Interviewer: Which surface of the target does this binder cover?

Designer: A mixed one: an exposed tryptophan, a run of proline, arginine, lysine and isoleucine, and the tail end of the chain, where acidic and basic residues sit beside a valine. The target is the UPF0235 protein AMJ59_06245 from Gammaproteobacteria bacterium SG8_31, and the binder is a nanobody, a single antibody domain with three binding loops, CDR1 to CDR3.

Interviewer: Here are the two starting sequences, each numbered sequentially along its own chain.

Target: MTGGGPCRWRGEALVCELRVQPRGGRDQFSGRIGNRVKVRIGCAPVDGAANDALMRFLADSFGVTRAHIRLVAGHKGRNKTVEIISPRKIPAEIRDCVDN

Starting binder: QVQLVESGGGLVQPRGSLRLSCAASGFTSPPLIMSWYRQAPGKEREMVSTILILSGSTNYSDSVKGRFTISRDNAKNTVYLHMNSLKPEDTAVYYCNAQSKYEEPWGQGTQVTVSS

Structure prediction before any mutation:
């Protein structure tokens, strides 16, 4: 799972390895750390609200609904694996992180 | 240089059909997603259809599902929008878009007009 870049295709899903940085500022992609895309989420520290905010941010960013975003791993930590099913767009900030 | 060139627009009767083409050239890395958007006068540009290049998986807006089909000819680097059962509400400028690692070009647009 860690070969290549932090985002890879699995069928119609884009599987992304993320490092979530809660609190401070607006929701945004904020670069790369190791083989993970950094994601800043502006709400409270890691808890249920932070995961919900992350899912909403990802849905908006990839042009899909929440139903198309699945948290595969990392429910309680900052390192997360997510699936984005059938993305309609890929945020410009992370396109170079996507393996072909 | 990166280019997307649309063609195939025109004037068509209701319940008619058209095929739009979008020829892609000059990309430094292969497109990840190619899409059709449309913009009617006084409205915001809206997504019509997308295709994931690697898997061939497609997506459609609710307003066109069952009537429009997106496809790609990999050998020709061309994406098509097959439009059937056209309605006056489909009247718009249709734009092709692609997203690669480093480029997000738009085509010039092609006018589709559905009249009674």
């Amino acid at each position: 799972m860690t070969g290549g870049g932090p985002c890879r295709w699995r069928g119609e899903a884009l599987v992304c390895e993320l490092r979530v940085q809660p609190r401070g500022g607006r929701d945004q992609f904020s670069g790369r750390i190791g083989n993970r895309v950094k994601v800043r989420i502006g709400c409270a520290p890691v808890d249920g609200a932070a995961n919900d905010a992350l899912m909403r941010f990802l849905a908006d960013s990839f042009g899909v609904t929440r139903a198309h975003i699945r948290l595969v791993a990392g429910h309680k930590g900052r390192n997360k694996t997510v699936e984005i099913i059938s993305p309609r767009k890929i945020p410009a900030e992370i396109r170079d992180c996507v393996d072909n | 240089q990166v280019q997307l060139v649309e063609s195939g627009g025109g004037l068509v009767q209701p319940r008619g059909s058209l095929r739009l083409s979008c020829a892609a050239s000059g990309f430094t890395s292969p497109p990840l997603i190619m899409s059709w958007y449309r913009q009617a006068p006084g409205k915001e540009r809206e997504m019509v259809s997308t295709i994931l290049i690697l898997s061939g998986s497609t997506n459609y807006s609710d307003s066109v599902k069952g009537r429009f089909t997106i496809s790609r000819d990999n050998a020709k680097n061309t994406v098509y929008l097959h439009m059937n059962s056209l309605k006056p509400e489909d009247t718009a400028v249709y734009y092709c878009n692609a997203q690669s690692k480093y480029e997000e070009p738009w085509g010039q647009g092609t006018q589709v007009t559905v009249s009674s």

How do they meet, and how firm is that picture?

Designer: Every structure and binding effect discussed here is inferred by computation, not observed in an experiment. In the starting model, binder L32 and I33 in CDR1 cover target I90, with L32 also on V98 and I33 on K89. In CDR2, L52 and L54 sit on target W9, T50 lies against R88, and S57 hydrogen-bonds to E12. In CDR3, Q99 and K101 reach K89, R95 and D96, while E104 forms a salt bridge with R95. This design is the first current lead.

Interviewer: Take CDR2 first, with a double mutant: T50->N and S57->R. What happens?

Designer: It scores far below the current lead, which stays. In the lead, binder T50 rests on target R88 and S57 hydrogen-bonds to E12. The mutant has no reliable modelled placement, so its new contacts can't be read. Arginine's positive charge could suit E12, so charge alone doesn't explain the drop; its bulk may be a problem, but the two mutations can't be separated.

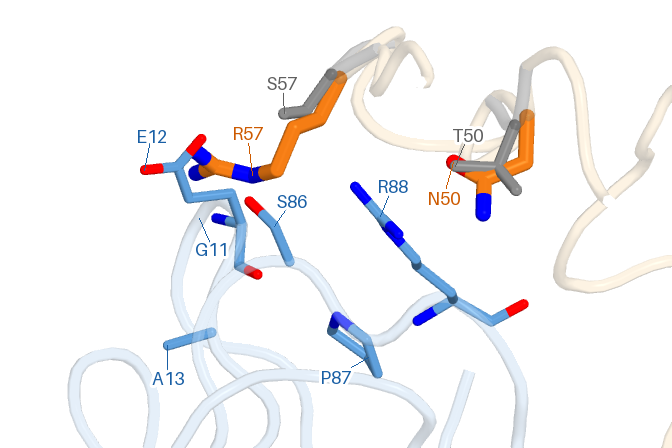
Binder mutations T50->N and S57->R, laid onto the earlier design's pose near target E12, P87 and R88, with old side chains gray, new ones orange and target residues blue. Each close-up shows one of several predicted models, with close polar atoms joined by dashes; only those that persist from model to model count as bonds in the text.

Interviewer: Now S100->N, in CDR3. Does a larger polar side chain matter there?

Designer: Yes, the predicted effect is negative, and the lead is kept. Yet the contacts offer no explanation: serine only grazes target R95, and asparagine does the same.

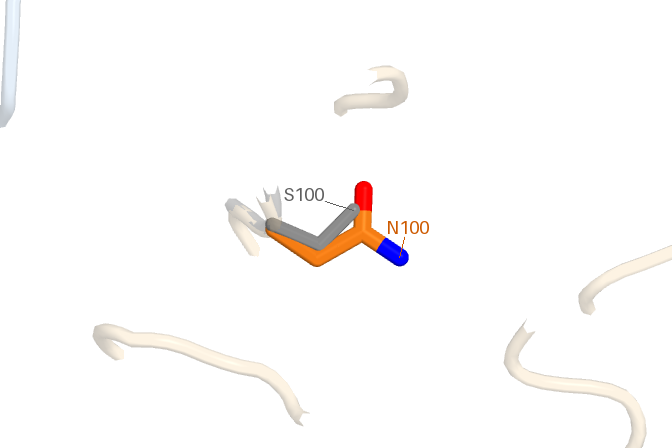
Binder mutation S100->N in CDR3, with no target residue close enough to be drawn.

Interviewer: The next mutant pairs L52->I in CDR2 with E104->K in CDR3. How does it fare?

Designer: The pair is predicted to be highly damaging, so neither mutation is carried forward. In the lead, binder L52 covers target W9, E12 and P87, and E104 pairs with R95. The mutant's pose is too uncertain to show what replaces those contacts. Lysine would put a positive charge near the positive R95, a likely source of repulsion, though this mutant alone can't apportion the loss.

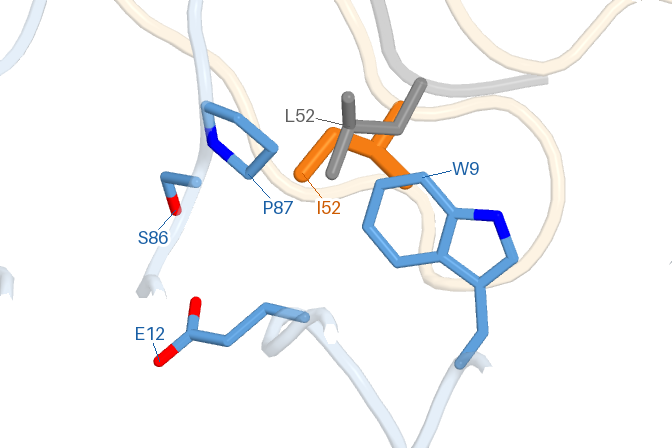
Binder mutation L52->I beside target W9, E12, S86 and P87.

Interviewer: And S55->D together with S57->F, both in CDR2?

Designer: Predicted binding is strongly reduced, and the lead remains. Binder S55 lies at the edge of target G11 and E12, and S57 hydrogen-bonds to E12. Once more the model finds no dependable placement. Aspartate would bring a negative charge towards the negative E12, which may contribute, but phenylalanine also removes a polar group, and the two effects are entangled.

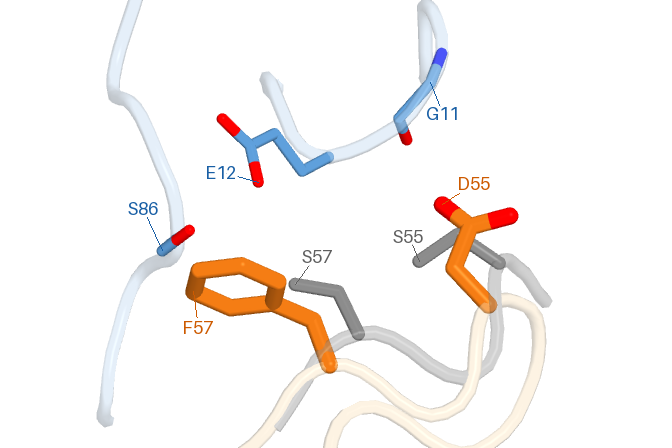
Binder mutations S55->D and S57->F near target G11, E12 and S86.

Interviewer: Over to CDR1, then. L32->F swaps an aliphatic side chain for an aromatic one. What is predicted?

Designer: It scores above the lead and becomes the current lead itself. L32 covers target I90 and V98; F32 keeps V98 and adds W9. Binder N59 also gains contact with target R88. A broad aromatic ring probably suits a patch that contains a tryptophan.

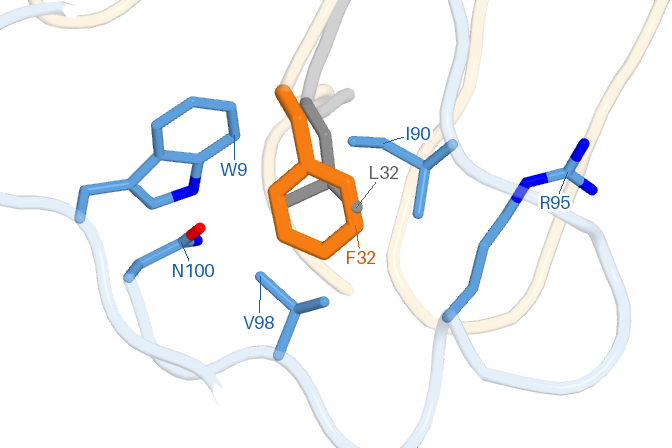
Binder mutation L32->F among target W9, I90, R95, V98 and N100.

Interviewer: With F32 in place, what about F32->V, a smaller side chain at the same position?

Designer: This mutant falls far below the lead in the predictions, so F32 stays. The phenylalanine touches target W9 and V98, whereas the valine version has no trustworthy pose to compare. Valine is smaller and not aromatic, so it probably fills less of this patch.

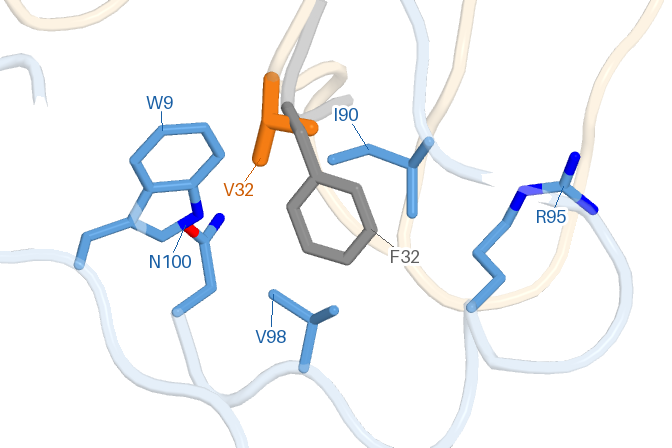
Binder mutation F32->V among target W9, I90, R95, V98 and N100.

Interviewer: Y102->R puts a positive charge in CDR3. Does it register?

Designer: Barely, if at all: the mutation is predicted to be tolerated, with no real change, and the lead keeps Y102. Neither tyrosine nor arginine makes a steady contact with the target, which fits the flat result.

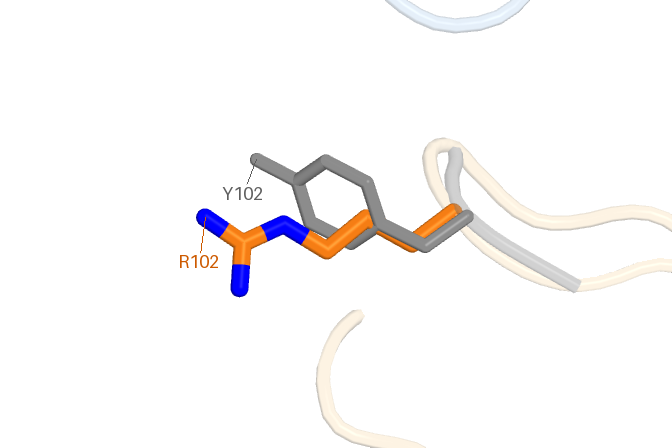
Binder mutation Y102->R in CDR3, with no target residue close enough to be drawn.

Interviewer: N59->S shortens a polar side chain in CDR2. What does that do?

Designer: Predicted binding is essentially unchanged, and N59 is retained. That is notable because the contacts do thin out. Asparagine hydrogen-bonds to the backbone of target S86 and lies against R88; serine only brushes R88. The lost contacts seem to be worth little in the prediction.

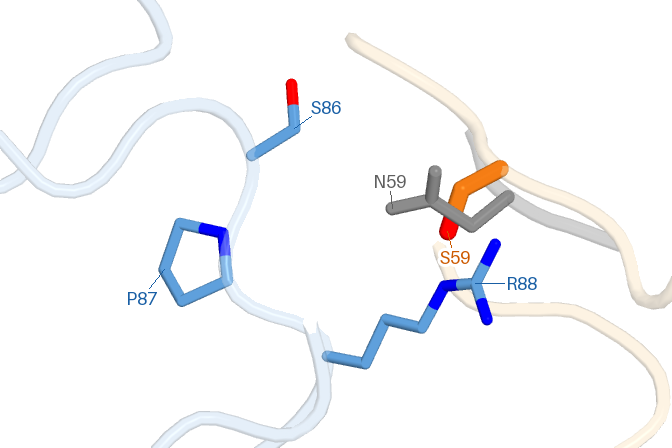
Binder mutation N59->S near target S86, P87 and R88.

Interviewer: The next mutant has I33->L in CDR1 and L54->R in CDR2. Where does it land?

Designer: Above the lead, so both mutations are carried forward. L33 covers the same target K89 and I90 as I33 did. The larger change is at 54: leucine has no steady contact in the lead's model, while arginine lies against target W9 and hydrogen-bonds to the backbone of N100. F32 also gains contact with target R95, although E104 no longer packs there. Arginine's length and polarity may explain its new reach, but the gain belongs to the pair.

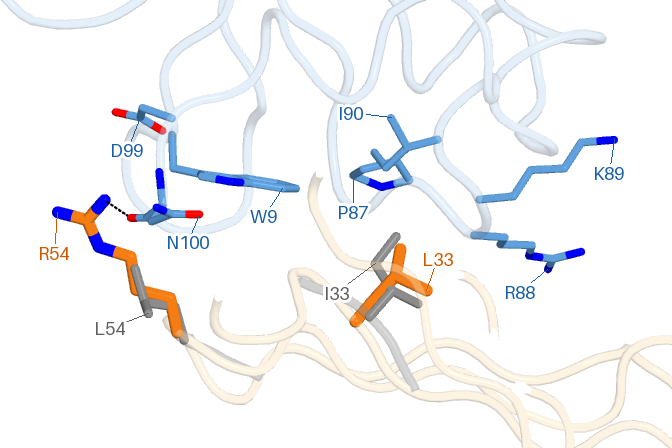
Binder mutations I33->L and L54->R near target W9, K89, I90 and N100.

Interviewer: Position 33 again: L33->F, alongside Y102->K in CDR3. Is more bulk welcome?

Designer: Not according to the model: the pair is expected to hurt badly, and the lead stands. F33 actually touches more of the target, adding P87 and R88 to K89 and I90. Elsewhere, though, F32 loses W9, L52 loses P87, and R54 loses its hydrogen bond to N100. K102 makes no steady contact. The larger ring may push neighbouring residues out of place, but the pairing leaves that unproven.

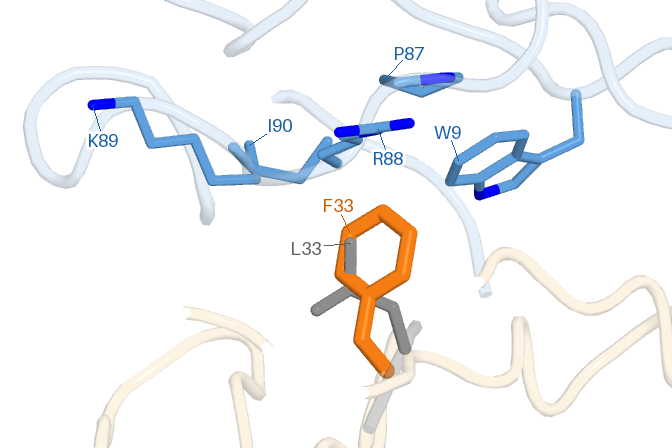
Binder mutation L33->F near target W9, P87, R88, K89 and I90.

Interviewer: P30->E, at the edge of CDR1, adds a negative charge. Any effect?

Designer: None worth noting; it scores level with the lead, which keeps P30. The proline only skims target N100, and the glutamate has no steady contact. Little is there to lose.

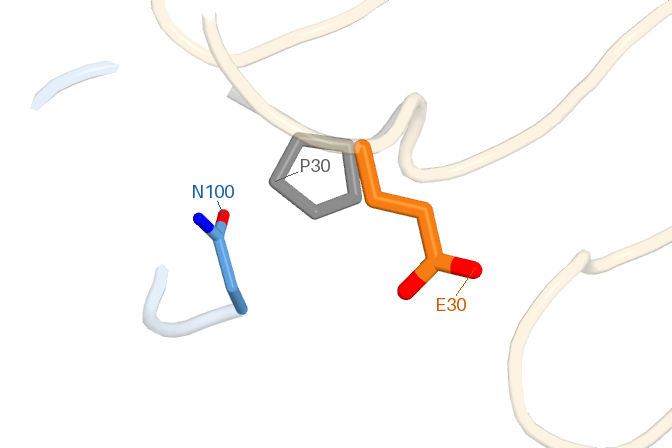
Binder mutation P30->E near target N100.

Interviewer: Now F32->Y with L33->I, which returns position 33 to its original residue. What is the verdict?

Designer: Predicted binding drops sharply, and neither mutation is kept. Y32 still touches target W9 and V98, reaches N100, and hydrogen-bonds to the backbones of R95 and V98. I33 holds the same K89 and I90 contacts as L33. Binder Q99 does lose its packing on R95, but that hardly seems enough to account for so large a fall.

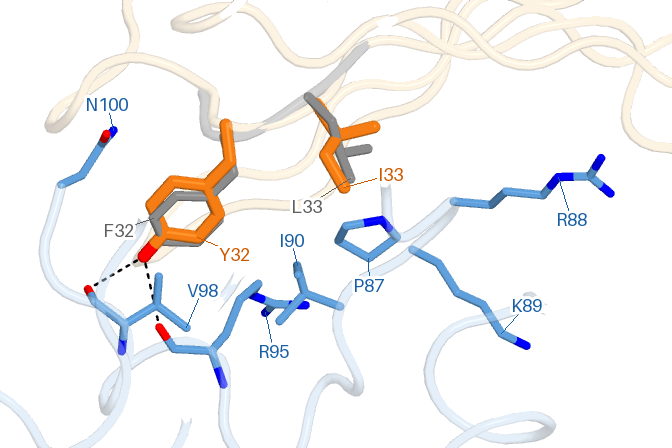
Binder mutations F32->Y and L33->I near target K89, I90, R95, V98 and N100.

Interviewer: What about F32->H combined with L52->T?

Designer: The predicted effect is negative, so the lead is unchanged. H32 gives up target W9, though it touches I90 and V98 and hydrogen-bonds to the backbone of R95. T52 keeps W9 but loses E12 and P87, and S57 loses its hydrogen bond to E12. Both replacements are more polar than the originals, which may weaken the greasy contacts; how much each contributes is unknown.

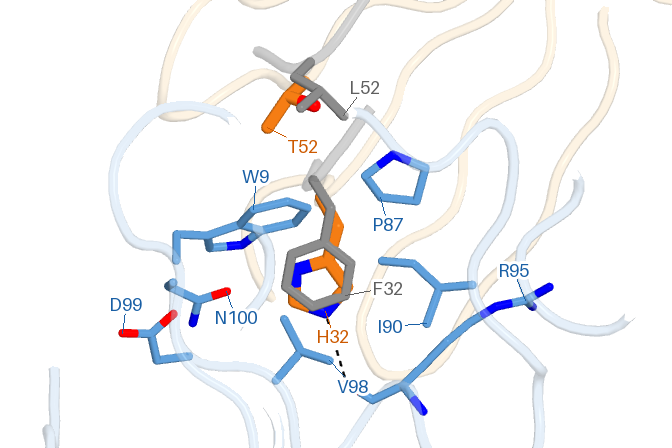
Binder mutations F32->H and L52->T near target W9, P87, I90, R95 and V98.

Interviewer: E104->Q removes a charge from CDR3 while keeping a similar shape. Does the charge count?

Designer: It appears to. The mutant scores below the lead, and E104 stays. Glutamate forms a salt bridge with target R95; glutamine still packs there and hydrogen-bonds to it, but has no charge to offer. Binder Q99 also loses its packing on R95. Losing the opposite-charge pairing is the likeliest reason.

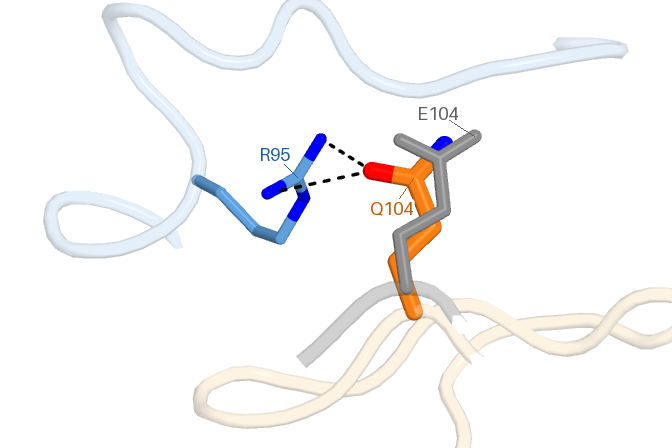
Binder mutation E104->Q beside target R95.

Interviewer: L52->I and N59->S arrive together in CDR2. What is the result?

Designer: The pair is predicted to be tolerated, and the lead carries on as before. I52 keeps target W9 and P87, exchanging E12 for S86. S59 still rests on R88 but loses its hydrogen bonds to R88 and the S86 backbone. Isoleucine is about as large and greasy as leucine, which may be why the swap costs so little.

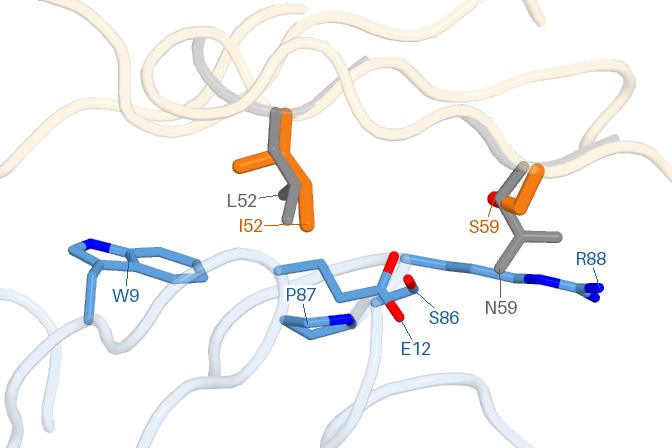
Binder mutations L52->I and N59->S near target W9, E12, S86, P87 and R88.

Interviewer: S55->T adds only a methyl group. Can that matter?

Designer: It can: predicted binding is reduced, so S55 remains. Both residues merely skim target G11 and E12. The visible changes are next door, where L52 loses P87 and R54 trades its hydrogen bond to the N100 backbone for one to the G11 backbone. The added bulk may disturb those neighbours.

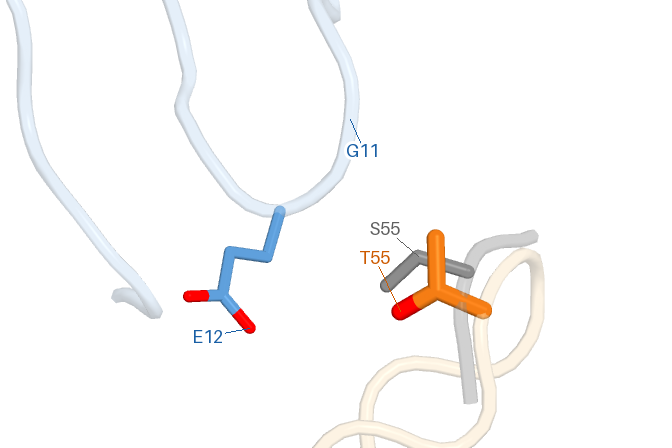
Binder mutation S55->T beside target G11 and E12.

Interviewer: In CDR1, P30->S and F32->K come as a pair. How does the model judge them?

Designer: As strongly damaging, and the lead is retained. P30 grazes target N100, while F32 covers W9, R95 and V98. No confident placement emerges for the mutant. Lysine swaps an aromatic ring for a positive charge near the positive R95, a plausible cause, though P30->S is not tested separately.

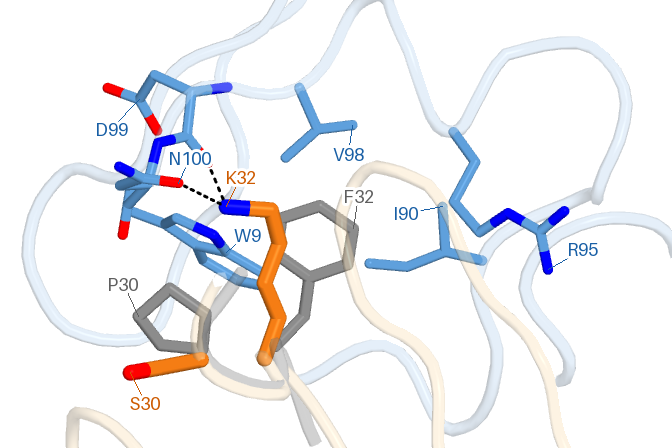
Binder mutations P30->S and F32->K near target W9, R95, V98 and N100.

Interviewer: And F32->Y on its own, which adds just a hydroxyl to the ring?

Designer: It is expected to hurt, and F32 is kept. The contacts alone don't reveal why: Y32 still covers target W9 and V98, adds I90, and hydrogen-bonds to the backbones of R95 and V98, while S55 gains contact with E12. The hydroxyl may carry a cost in a largely greasy spot that those hydrogen bonds don't repay. The drop is smaller than when L33->I comes along, which suggests that L33 is worth keeping, at least beside Y32.

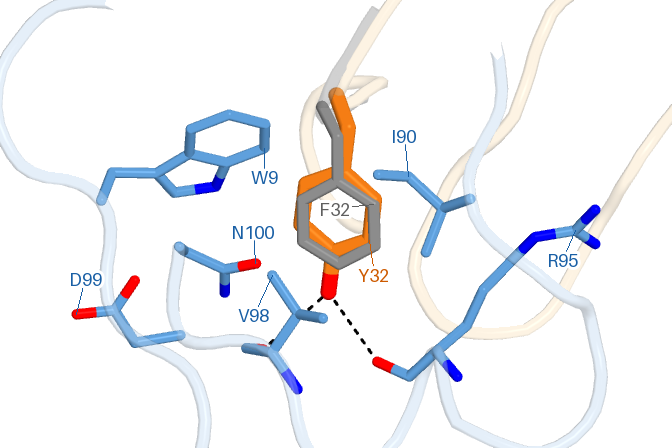
Binder mutation F32->Y near target W9, I90, R95, V98 and N100.

Interviewer: So which design finishes as the overall best?

Designer: The one carrying L32->F, I33->L and L54->R. It is predicted to be far better than the start, with moderate confidence in the modelled interface.

Final binder: QVQLVESGGGLVQPRGSLRLSCAASGFTSPPFLMSWYRQAPGKEREMVSTILIRSGSTNYSDSVKGRFTISRDNAKNTVYLHMNSLKPEDTAVYYCNAQSKYEEPWGQGTQVTVSS

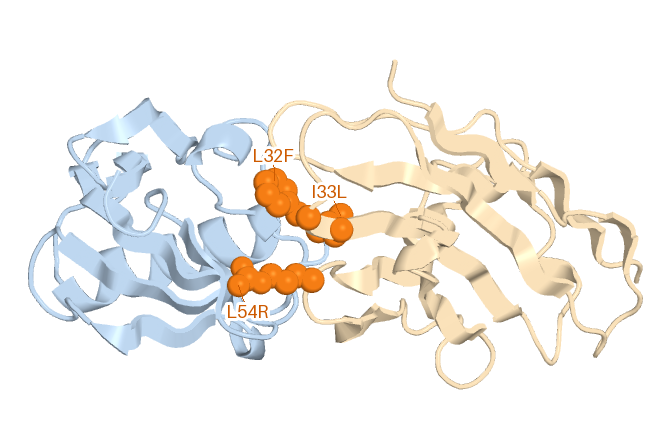
The whole final complex, with the target in pale blue, the binder in pale orange, and the side chains that differ from the start as orange spheres.

Interviewer: What, then, does this target want from a binder?

Designer: The predictions favor a greasy centre with polar and charged contacts around it. At binder position 32, facing target W9, R95 and V98, they favor phenylalanine. Leucine ranks lower, valine far lower, and tyrosine's extra hydroxyl is unhelpful. Histidine and lysine also do poorly, but only in pairs.

Position 33 needs a mid-sized aliphatic residue against K89 and I90. Leucine looks preferable to isoleucine, while phenylalanine is suspect. Position 52 also favors an aliphatic side chain, over W9 and P87: isoleucine passes alongside N59->S, whereas threonine appears only in a losing pair.

Interviewer: And the polar positions?

Designer: At 104, a negative charge facing target R95 is favored: neutral glutamine is worse, and lysine belongs to a pair that does far worse. R54 reaches W9 and the N100 backbone, but its benefit is never separated from that of L33. Small residues look safest at 55 and 57, near E12, although S57 is only ever changed in pairs. T50 rests on R88, and its one replacement also comes in a losing pair.

Interviewer: Where is there freedom, and where is there doubt?

Designer: N59->S, P30->E and, in an earlier lead, Y102->R change almost nothing, so those positions look permissive. S100 does not, for reasons the contacts don't show. M47 on R88, Q99 on K89, I90 and R95, and K101 on D96 belong to the modelled interface but are never varied, so their importance is untested. The broader caution is that extra contacts aren't a reliable guide: F33 and Y32 both gain some, yet the mutants carrying them are predicted to bind less well.